# Substitutions in a minibinder against Brachionus heme-binding 2-like protein

The binder covers a largely helical surface of the heme-binding 2-like protein from Brachionus: a helix near the N-terminus, another helix bearing methionine and tryptophan side chains, and the neighbouring loops. All structures and binding outcomes described here are computed predictions, not experimental measurements.

Target sequence: MPFGNLKKMVNVGKNICSDLTVPVQKSLEKNENFETRFYEKNRYVVYKYKTIDSKNPNKNNSGDDPVMKNVWRLMKYTQGENDKKKNMKLYMPVFVFIETIGESQEDPEGDVECEVRMMVSLPPEYQGENADIPMPNNPELFIDVLEGFKCYVRTFSGFSNEKIFKTETEKLRISLNEVDIKHQKSKCICISYDPPYKAFNRRNEVILISV

Starting binder, 94 residues: EKDFDIDFDDDDDDDEEILKGLSPQEFFSLLMFMQQIYQQVQEQNSNAQSDEFTDEYFDLFDDFFDTGDPDDDVIERFLNLMDEFIDIIEEYQQ

Here is the predicted structure of the unmutated complex.
């Protein structure tokens, strides 16, 4: 055949996977440095773990987390690993919510302990007050409802990794401080929207939450 | 750091050779992309759902994470799964 099945699949995906399903949100304001955004009250499936965040940008490789396995845990829940054996629409992206909780006992001069919550939105049919929520079979997962929140978003392109996310988060903090906008110092959200085959025009976001 | 892209323009379009060249992260991302396509096709036509495809897809992912590397067995099963997936796409997607 002139084309393999792998190439066929990828070409179809590039043509039909242009829209992501995301939690209900609205843009309140935009400027050249950041967007002010509101995420409405929403229910998520969550995987929570602790990790070490290095203050030295060149040292952070030892703090890598098992992102692929954590995404797989969340995906299995949405695809039948729940008490109702329900398959759900998979919402992408995964929100990586990071909270600094203290200095690492192992390296107090350079590293801080963080709690990470990897969060996937449940689809609309499970957002209502009376929704019959499928509960995870995996006891490490839990269902959480976050109230609506106001936040500040910096969008950037190109490849993303932990070091780049840290740098872009600090740029956002500087931009907010320059206009005297308060934000929660210990919390941020990291998002990468694009599949790995997309070589250019990639979209990433860092998010800081209002006080 | 550079944007990542799977190269489909090799002189040899052998899917197996392309898959054997992928890192575990690249292979995982390809599996995630397949799922994303599947969901879009199902949104356009709910009859595209296949429990058999879904079960084999999850079995493949579980076995991939048990080994931590896409070995020859995982790659062969992915190729078979992809053949089934192309049939689904061609039936329910223009």
């Amino acid at each position: 055949m002139p084309f393999g099945n792998l190439k066929k699949m990828v070409n179809v995906g590039k043509n039909i996977c242009s829209d992501l399903t995301v939690p209900v949100q609205k843009s309140l304001e935009k400027n050249e440095n950041f967007e002010t955004r509101f995420y409405e009250k929403n229910r998520y499936v969550v995987y929570k773990y602790k990790t070490i965040d290095s203050k030295n940008p060149n040292k952070n490789n030892s703090g890598d987390d098992p992102v692929m396995k954590n995404v797989w845990r969340l995906m299995k829940y949405t695809q039948g690993e729940n008490d109702k054996k329900k398959n759900m629409k998979l919402y992408m992206p995964v929100f990586v919510f990071i909270e600094t909780i203290g200095e690492s006992q192992e390296d107090p001069e350079g590293d801080v302990e963080c709690e990470v919550r990897m969060m996937v939105s449940l689809p609309p049919e499970y957002q209502g007050e009376n929704a019959d929520i499928p509960m995870p079979n995996n006891p490490e997962l839990f269902i959480d409802v976050l109230e609506g929140f106001k936040c500040y978003v910096r969008t950037f392109s190109g490849f993303s990794n932990e070091k780049i996310f840290k740098t872009e988060t600090e740029k956002l903090r500087i931009s907010l401080n320059e206009v005297d906008i308060k934000h929660q110092k210990s919390k941020c959200i990291c998002i990468s929207y694009d599949p790995p085959y997309k070589a250019f025009n990639r979209r990433n976001e860092v998010i800081l939450i209002s006080v | 750091e550079k944007d990542f892209d799977i190269d489909f323009d090799d002189d040899d379009d052998d899917d197996e050779e392309i898959l054997k060249g992928l890192s575990p992260q690249e292979f995982f991302s390809l599996l995630m992309f397949m799922q994303q396509i599947y969901q879009q096709v199902q949104e356009q036509n709910s009859n595209a759902q296949s429990d058999e495809f879904t079960d084999e897809y999850f079995d493949l992912f579980d076995d991939f994470f048990d080994t931590g590397d896409p070995d020859d067995d995982v790659i062969e099963r992915f190729l078979n799964l992809m053949d089934e997936f192309i049939d689904i796409i061609e039936e329910y997607q223009q």

In the starting model, binder helices 1 and 4 meet the target's N-terminal helix around Leu6 and Met9. Helix 3 lies against target Met68, Trp72 and Met75, and helix 2 reaches both patches.

## Ile18Tyr + Phe65Trp + Gln93Arg

Predicted affinity following Ile18Tyr + Phe65Trp + Gln93Arg is lower than that of the starting design, which is retained. Originally, binder Ile18 rests on target Leu6, binder Phe65 on target Met68, Lys69 and Trp72, and binder Gln93 grazes target Val12 and Ile16. All three replacements are larger, so crowding is plausible, but the variant cannot be placed reliably enough to tell.

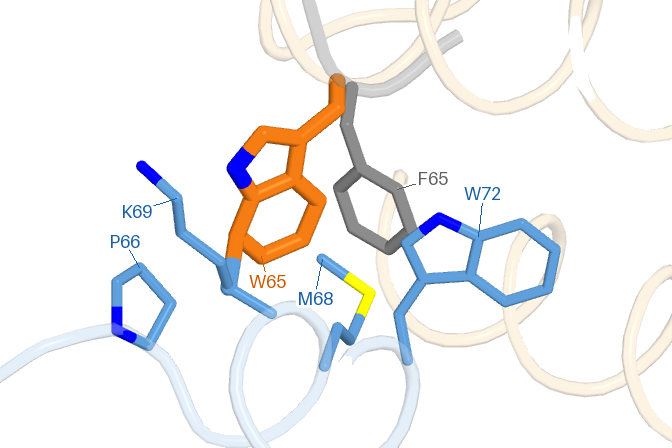
Phe65Trp, with the old side chain in gray, the new one in orange, and target Pro66, Met68, Lys69 and Trp72 in blue. Throughout, dashed lines are the polar contacts of just the one model drawn; the text counts only contacts that most of the models share.

## Ser29Gly + Val41Ile + Phe65Val

This design carries Ser29Gly + Val41Ile + Phe65Val and is predicted to outperform the starting design by a large margin. All three substitutions are carried forward. Binder Val65 keeps the contacts with target Met68, Lys69 and Trp72, while binder Phe64 now reaches Met68 and binder Asp66 forms a salt bridge with Lys69. Binder Gly29 loosens the contact with target Pro196, and position 41 still only brushes target Ile16. A smaller residue at 65 may let helix 3 settle better, although the individual contributions are unresolved.

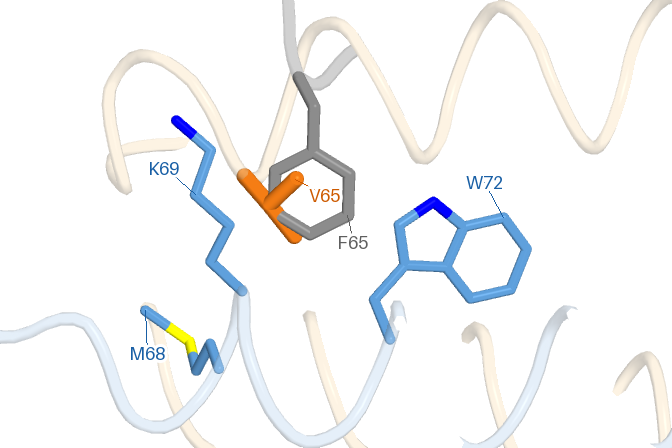
Phe65Val beside target Met68, Lys69 and Trp72.

## Gln25Lys + Gln35Lys + Gln93Leu

Adding Gln25Lys + Gln35Lys + Gln93Leu is expected to leave binding about level with the best design so far, so the set is not adopted. Binder Lys35 preserves the hydrogen bond to target Gln79, consistent with both side chains being long donors, and leans on target Leu90. Binder position 25 remains peripheral, and position 93 trades packing on target Ile16 for a marginal contact with target Val12.

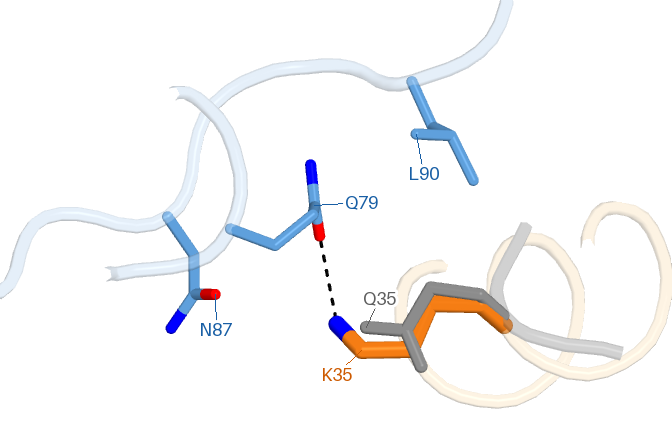
Gln35Lys beside target Gln79, Asn87 and Leu90.

## Leu19Val + Phe28Tyr + Asp83Gly

The Leu19Val + Phe28Tyr + Asp83Gly variant is predicted to lose affinity and is set aside. The shorter binder Val19 scarcely reaches target Leu6, and Gly83 lacks the side chain that hydrogen-bonds to target Asn5. Binder Tyr28 stays on target Met68 but exchanges target Val71 for Pro196. Any of these changes could account for the decline.

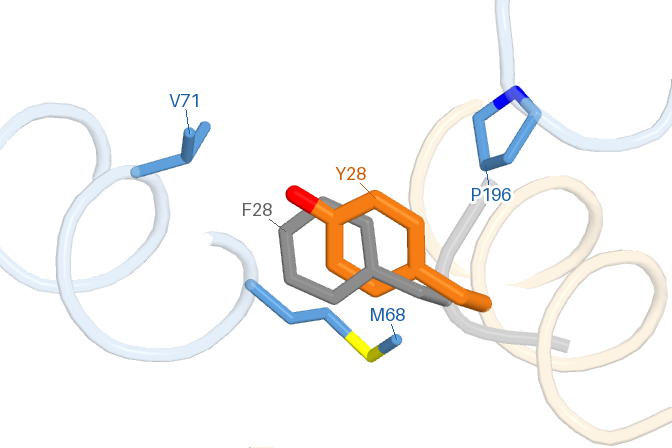
Phe28Tyr beside target Met68, Val71 and Pro196.

## Phe33Leu + Phe58Leu + Phe85Tyr

Computed affinity following Phe33Leu + Phe58Leu + Phe85Tyr is lower, and the best design so far stands. Binder Phe33 spans target Val10, Gly13, Cys17 and Tyr197, whereas leucine retains only Val10. Binder Leu58 keeps target Trp72 but loses Lys76 and Gln79, and binder Tyr85 leaves target Met9. Reduced nonpolar coverage of both target helices is a likely cause.

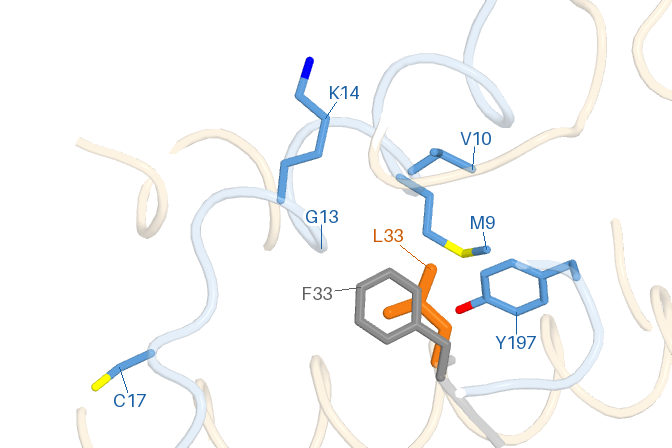
Phe33Leu beside target Met9, Val10, Gly13, Lys14, Cys17 and Tyr197.

## Asp5Leu + Asp13Glu + Gly68Trp

The design carrying Asp5Leu + Asp13Glu + Gly68Trp falls far below the best design so far in predicted binding and is discarded. All three positions lie in binder loops: Asp5 rests on target Ala199, while Asp13 and Gly68 skim target Phe3 and Met68, respectively. No dependable model of the new complex emerges, so contacts cannot explain the result. One possibility is that the loop after helix 3 needs glycine's backbone freedom.

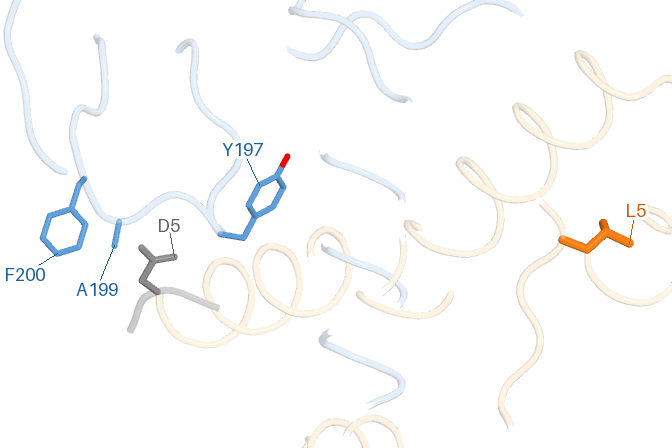
Asp5Leu, with the variant laid onto the earlier design's pose, beside target Tyr197, Ala199 and Phe200.

## Phe28Arg

Introducing Phe28Arg is expected to make binding far weaker, and it is not kept. On binder helix 2, Phe28 lies against target Met68 and Val71, while arginine retains only Met68. Nearby, binder Met32 shifts from target Met75 to Val71, and binder Gln35 loses its hydrogen bond to target Gln79. New hydrogen bonds to target Thr78 and Asn87 do not compensate. This single substitution suggests that the nonpolar patch accommodates a charged group poorly.

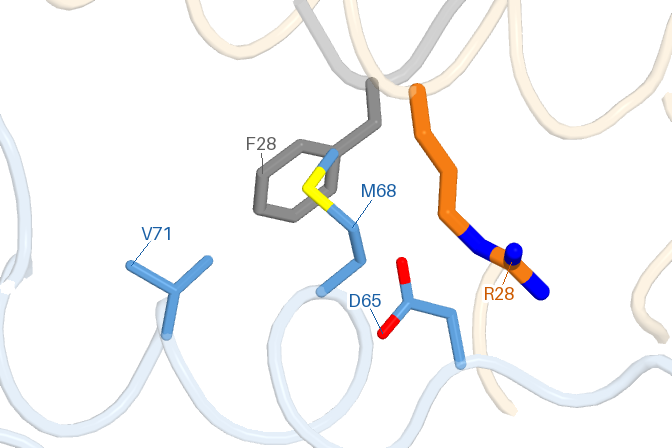
Phe28Arg beside target Asp65, Met68 and Val71.

## Phe58Leu

The Phe58Leu variant is predicted to lose affinity and is not carried forward. On binder helix 3, leucine again holds target Trp72 but misses Lys76 and Gln79, and binder Val65 loses target Met68 and Lys69. The broad phenyl ring probably helps seat this helix. Phe58Leu is thus unfavorable on its own, although the effects of its earlier companions, Phe33Leu and Phe85Tyr, remain open.

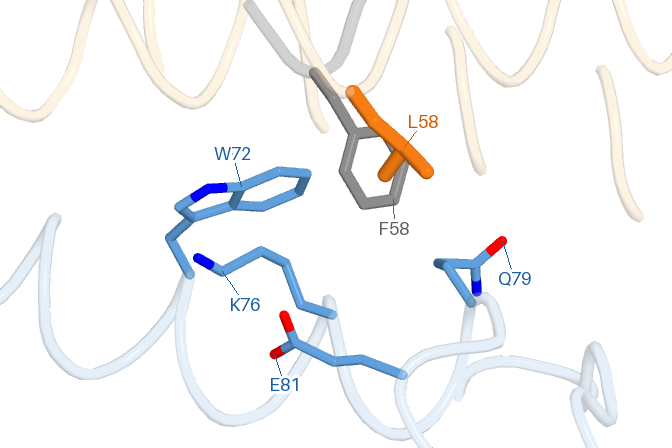
Phe58Leu beside target Trp72, Lys76, Gln79 and Glu81.

## Glu43Asp

Modelled affinity following Glu43Asp is essentially unchanged, and glutamate stays. In the best design so far, this helix 2 residue only grazes target Lys89, and the shorter aspartate makes no persistent contact. There appears to be little to lose here.

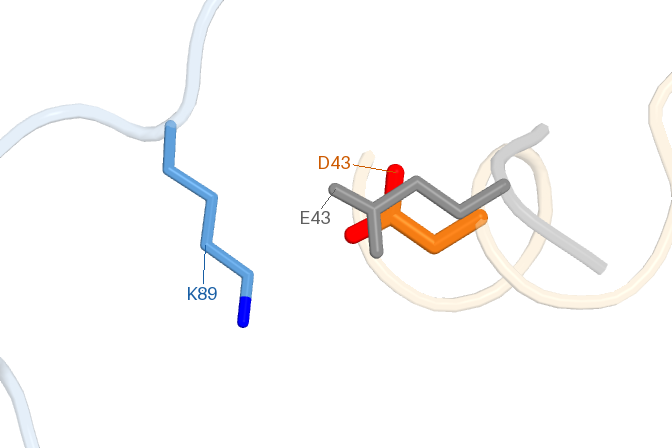
Glu43Asp beside target Lys89.

## Gly29Arg + Met32Ile + Met34Gly

This design carries Gly29Arg + Met32Ile + Met34Gly and is predicted to underperform the best design so far, which is retained. Binder Arg29 gains packing on target Pro196 and Tyr197, and binder Ile32 adds Tyr197 while keeping target Met75. Binder Gly34, however, largely gives up target Met9. Glycine may leave a gap and destabilize helix 2, outweighing the added contacts, but its effect is not isolated.

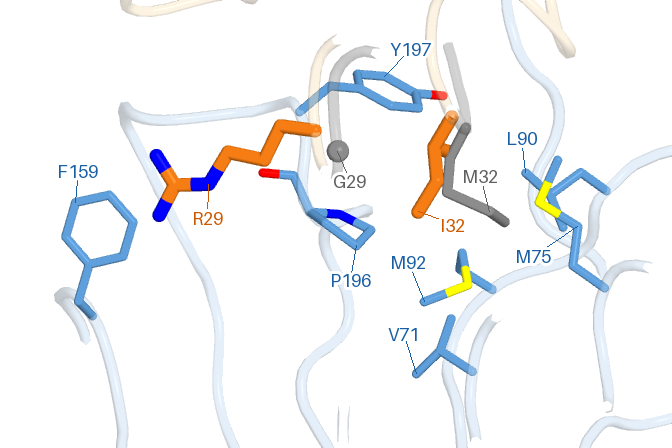
Met32Ile and Gly29Arg beside target Val71, Met75, Leu90, Met92, Phe159, Pro196 and Tyr197.

## Asp10Glu

Adding Asp10Glu makes no appreciable difference to predicted binding, and it is not adopted. Neither residue at this binder loop position holds a stable contact with the target, and the negative charge is conserved.

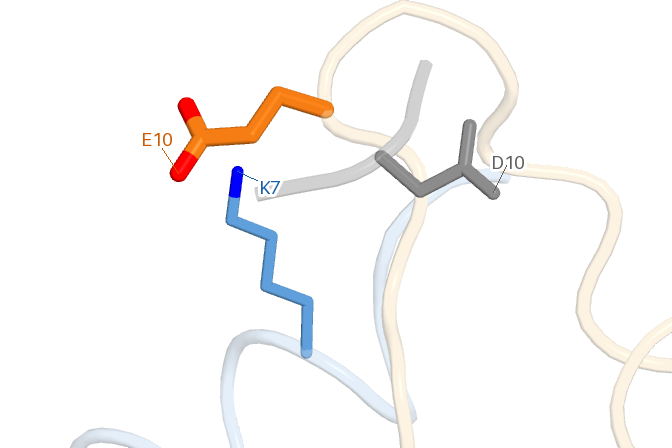
Asp10Glu, with the old binder laid onto the new pose, beside target Lys7.

## Met34Leu

The Met34Leu variant is predicted to keep about the affinity of the best design so far, and methionine is retained. Both side chains sit against target Met9. Given the lost packing with glycine, this helix 2 position seems to call for nonpolar bulk more than for methionine specifically.

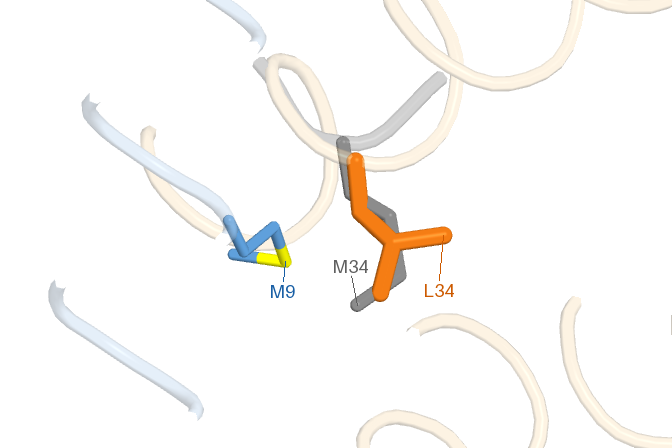
Met34Leu beside target Met9.

## Asp15Ser + Phe28Met + Val65Pro

Predicted affinity following Asp15Ser + Phe28Met + Val65Pro is far lower, and the set is discarded. Beforehand, binder Asp15 hydrogen-bonds to the backbone of target Asn5 and Leu6, at a helix start where a carboxylate is well suited. Binder Phe28 and Val65 both contact target Met68. The variant's placement is too uncertain to assign contacts. Weaker helix capping, loss of the aromatic ring and distortion of helix 3 by proline are all possible causes.

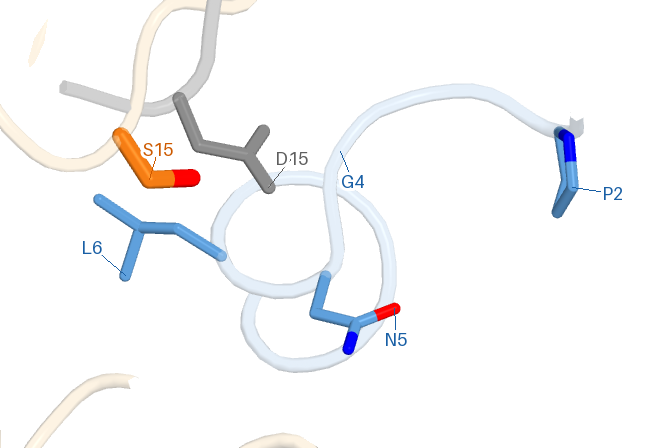
Asp15Ser beside target Pro2, Gly4, Asn5 and Leu6.

## Phe61Met

The design carrying Phe61Met is predicted to outperform the best design so far and replaces it. Both residues at this helix 3 position rest on target Trp72. Elsewhere, binder Ile86 loses target Met9 and binder Gln93 loses target Ile16, so the contacts do not explain the gain. Flexible methionine may fit the indole ring more comfortably than a rigid phenyl group does.

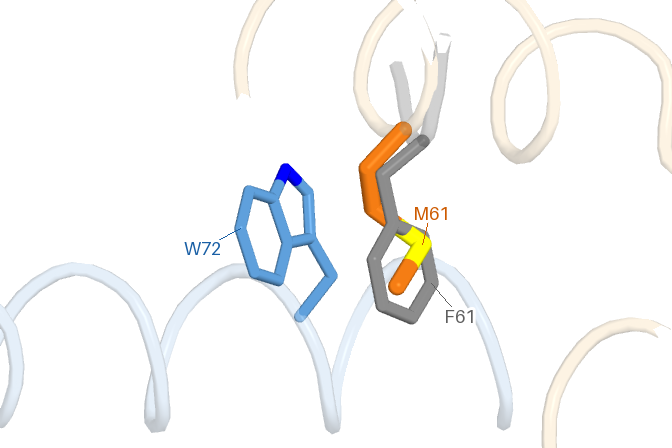
Phe61Met beside target Trp72.

## Phe33Tyr + Tyr57Phe + Phe64Leu

Adding Phe33Tyr + Tyr57Phe + Phe64Leu is expected to weaken binding, and the set is not kept. Binder Tyr33 preserves the ring's packing and adds hydrogen bonds to the backbone of target Gly13 and Lys14, while binder Phe57 stays on target Trp72. Binder Leu64 hardly reaches target Met68, and the salt bridge from binder Asp66 to target Lys69 disappears. These losses, or the cost of burying a hydroxyl group, may outweigh the new bonds.

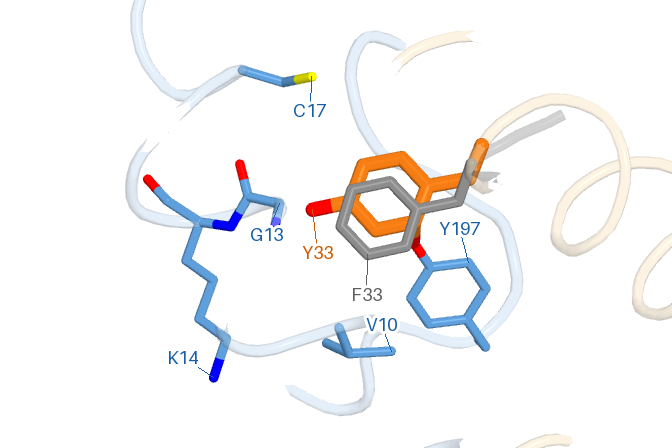
Phe33Tyr beside target Val10, Gly13, Lys14, Cys17 and Tyr197.

## Ser29Gly + Val41Ile + Phe61Met + Phe65Val

The best design overall combines these four substitutions. It is predicted to bind far better than the starting design, with a confidently modelled interface.

Final binder: EKDFDIDFDDDDDDDEEILKGLSPQEFFGLLMFMQQIYQQIQEQNSNAQSDEFTDEYFDLMDDFVDTGDPDDDVIERFLNLMDEFIDIIEEYQQ

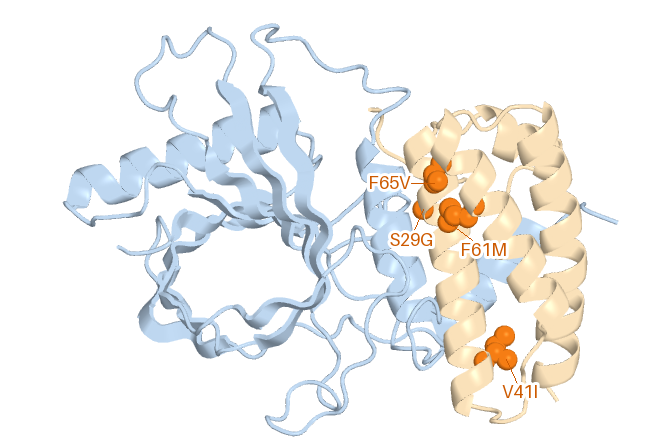
The final complex, with the target in pale blue, the binder in pale orange and side chains that differ from the start as orange spheres.

The predictions favor nonpolar coverage of both target helices. Around target Met68, Val71 and Trp72, single substitutions support phenylalanine at binder positions 28 and 58 and methionine at 61. Binder Phe64 and a compact Val65 are supported only by combined substitutions. The same caution applies along the target's N-terminal helix, where the preferred design has binder Leu19, Phe33 and Phe85. Binder position 34 accepts either methionine or leucine.

Polar contacts border this packing in the favored model. Binder Asp15 caps the target's N-terminal helix, binder Gln35 and Asp83 hydrogen-bond to target Gln79 and Asn5, and binder Asp62, Asp66 and Glu90 pair with target Lys76, Lys69 and Lys8, respectively. Conservative changes at binder positions 10 and 43 offer little. The predictions argue against arginine at 28 and leucine at 58 and, less certainly, against glycine at 34, tryptophan or proline at 65, and tryptophan in place of binder Gly68.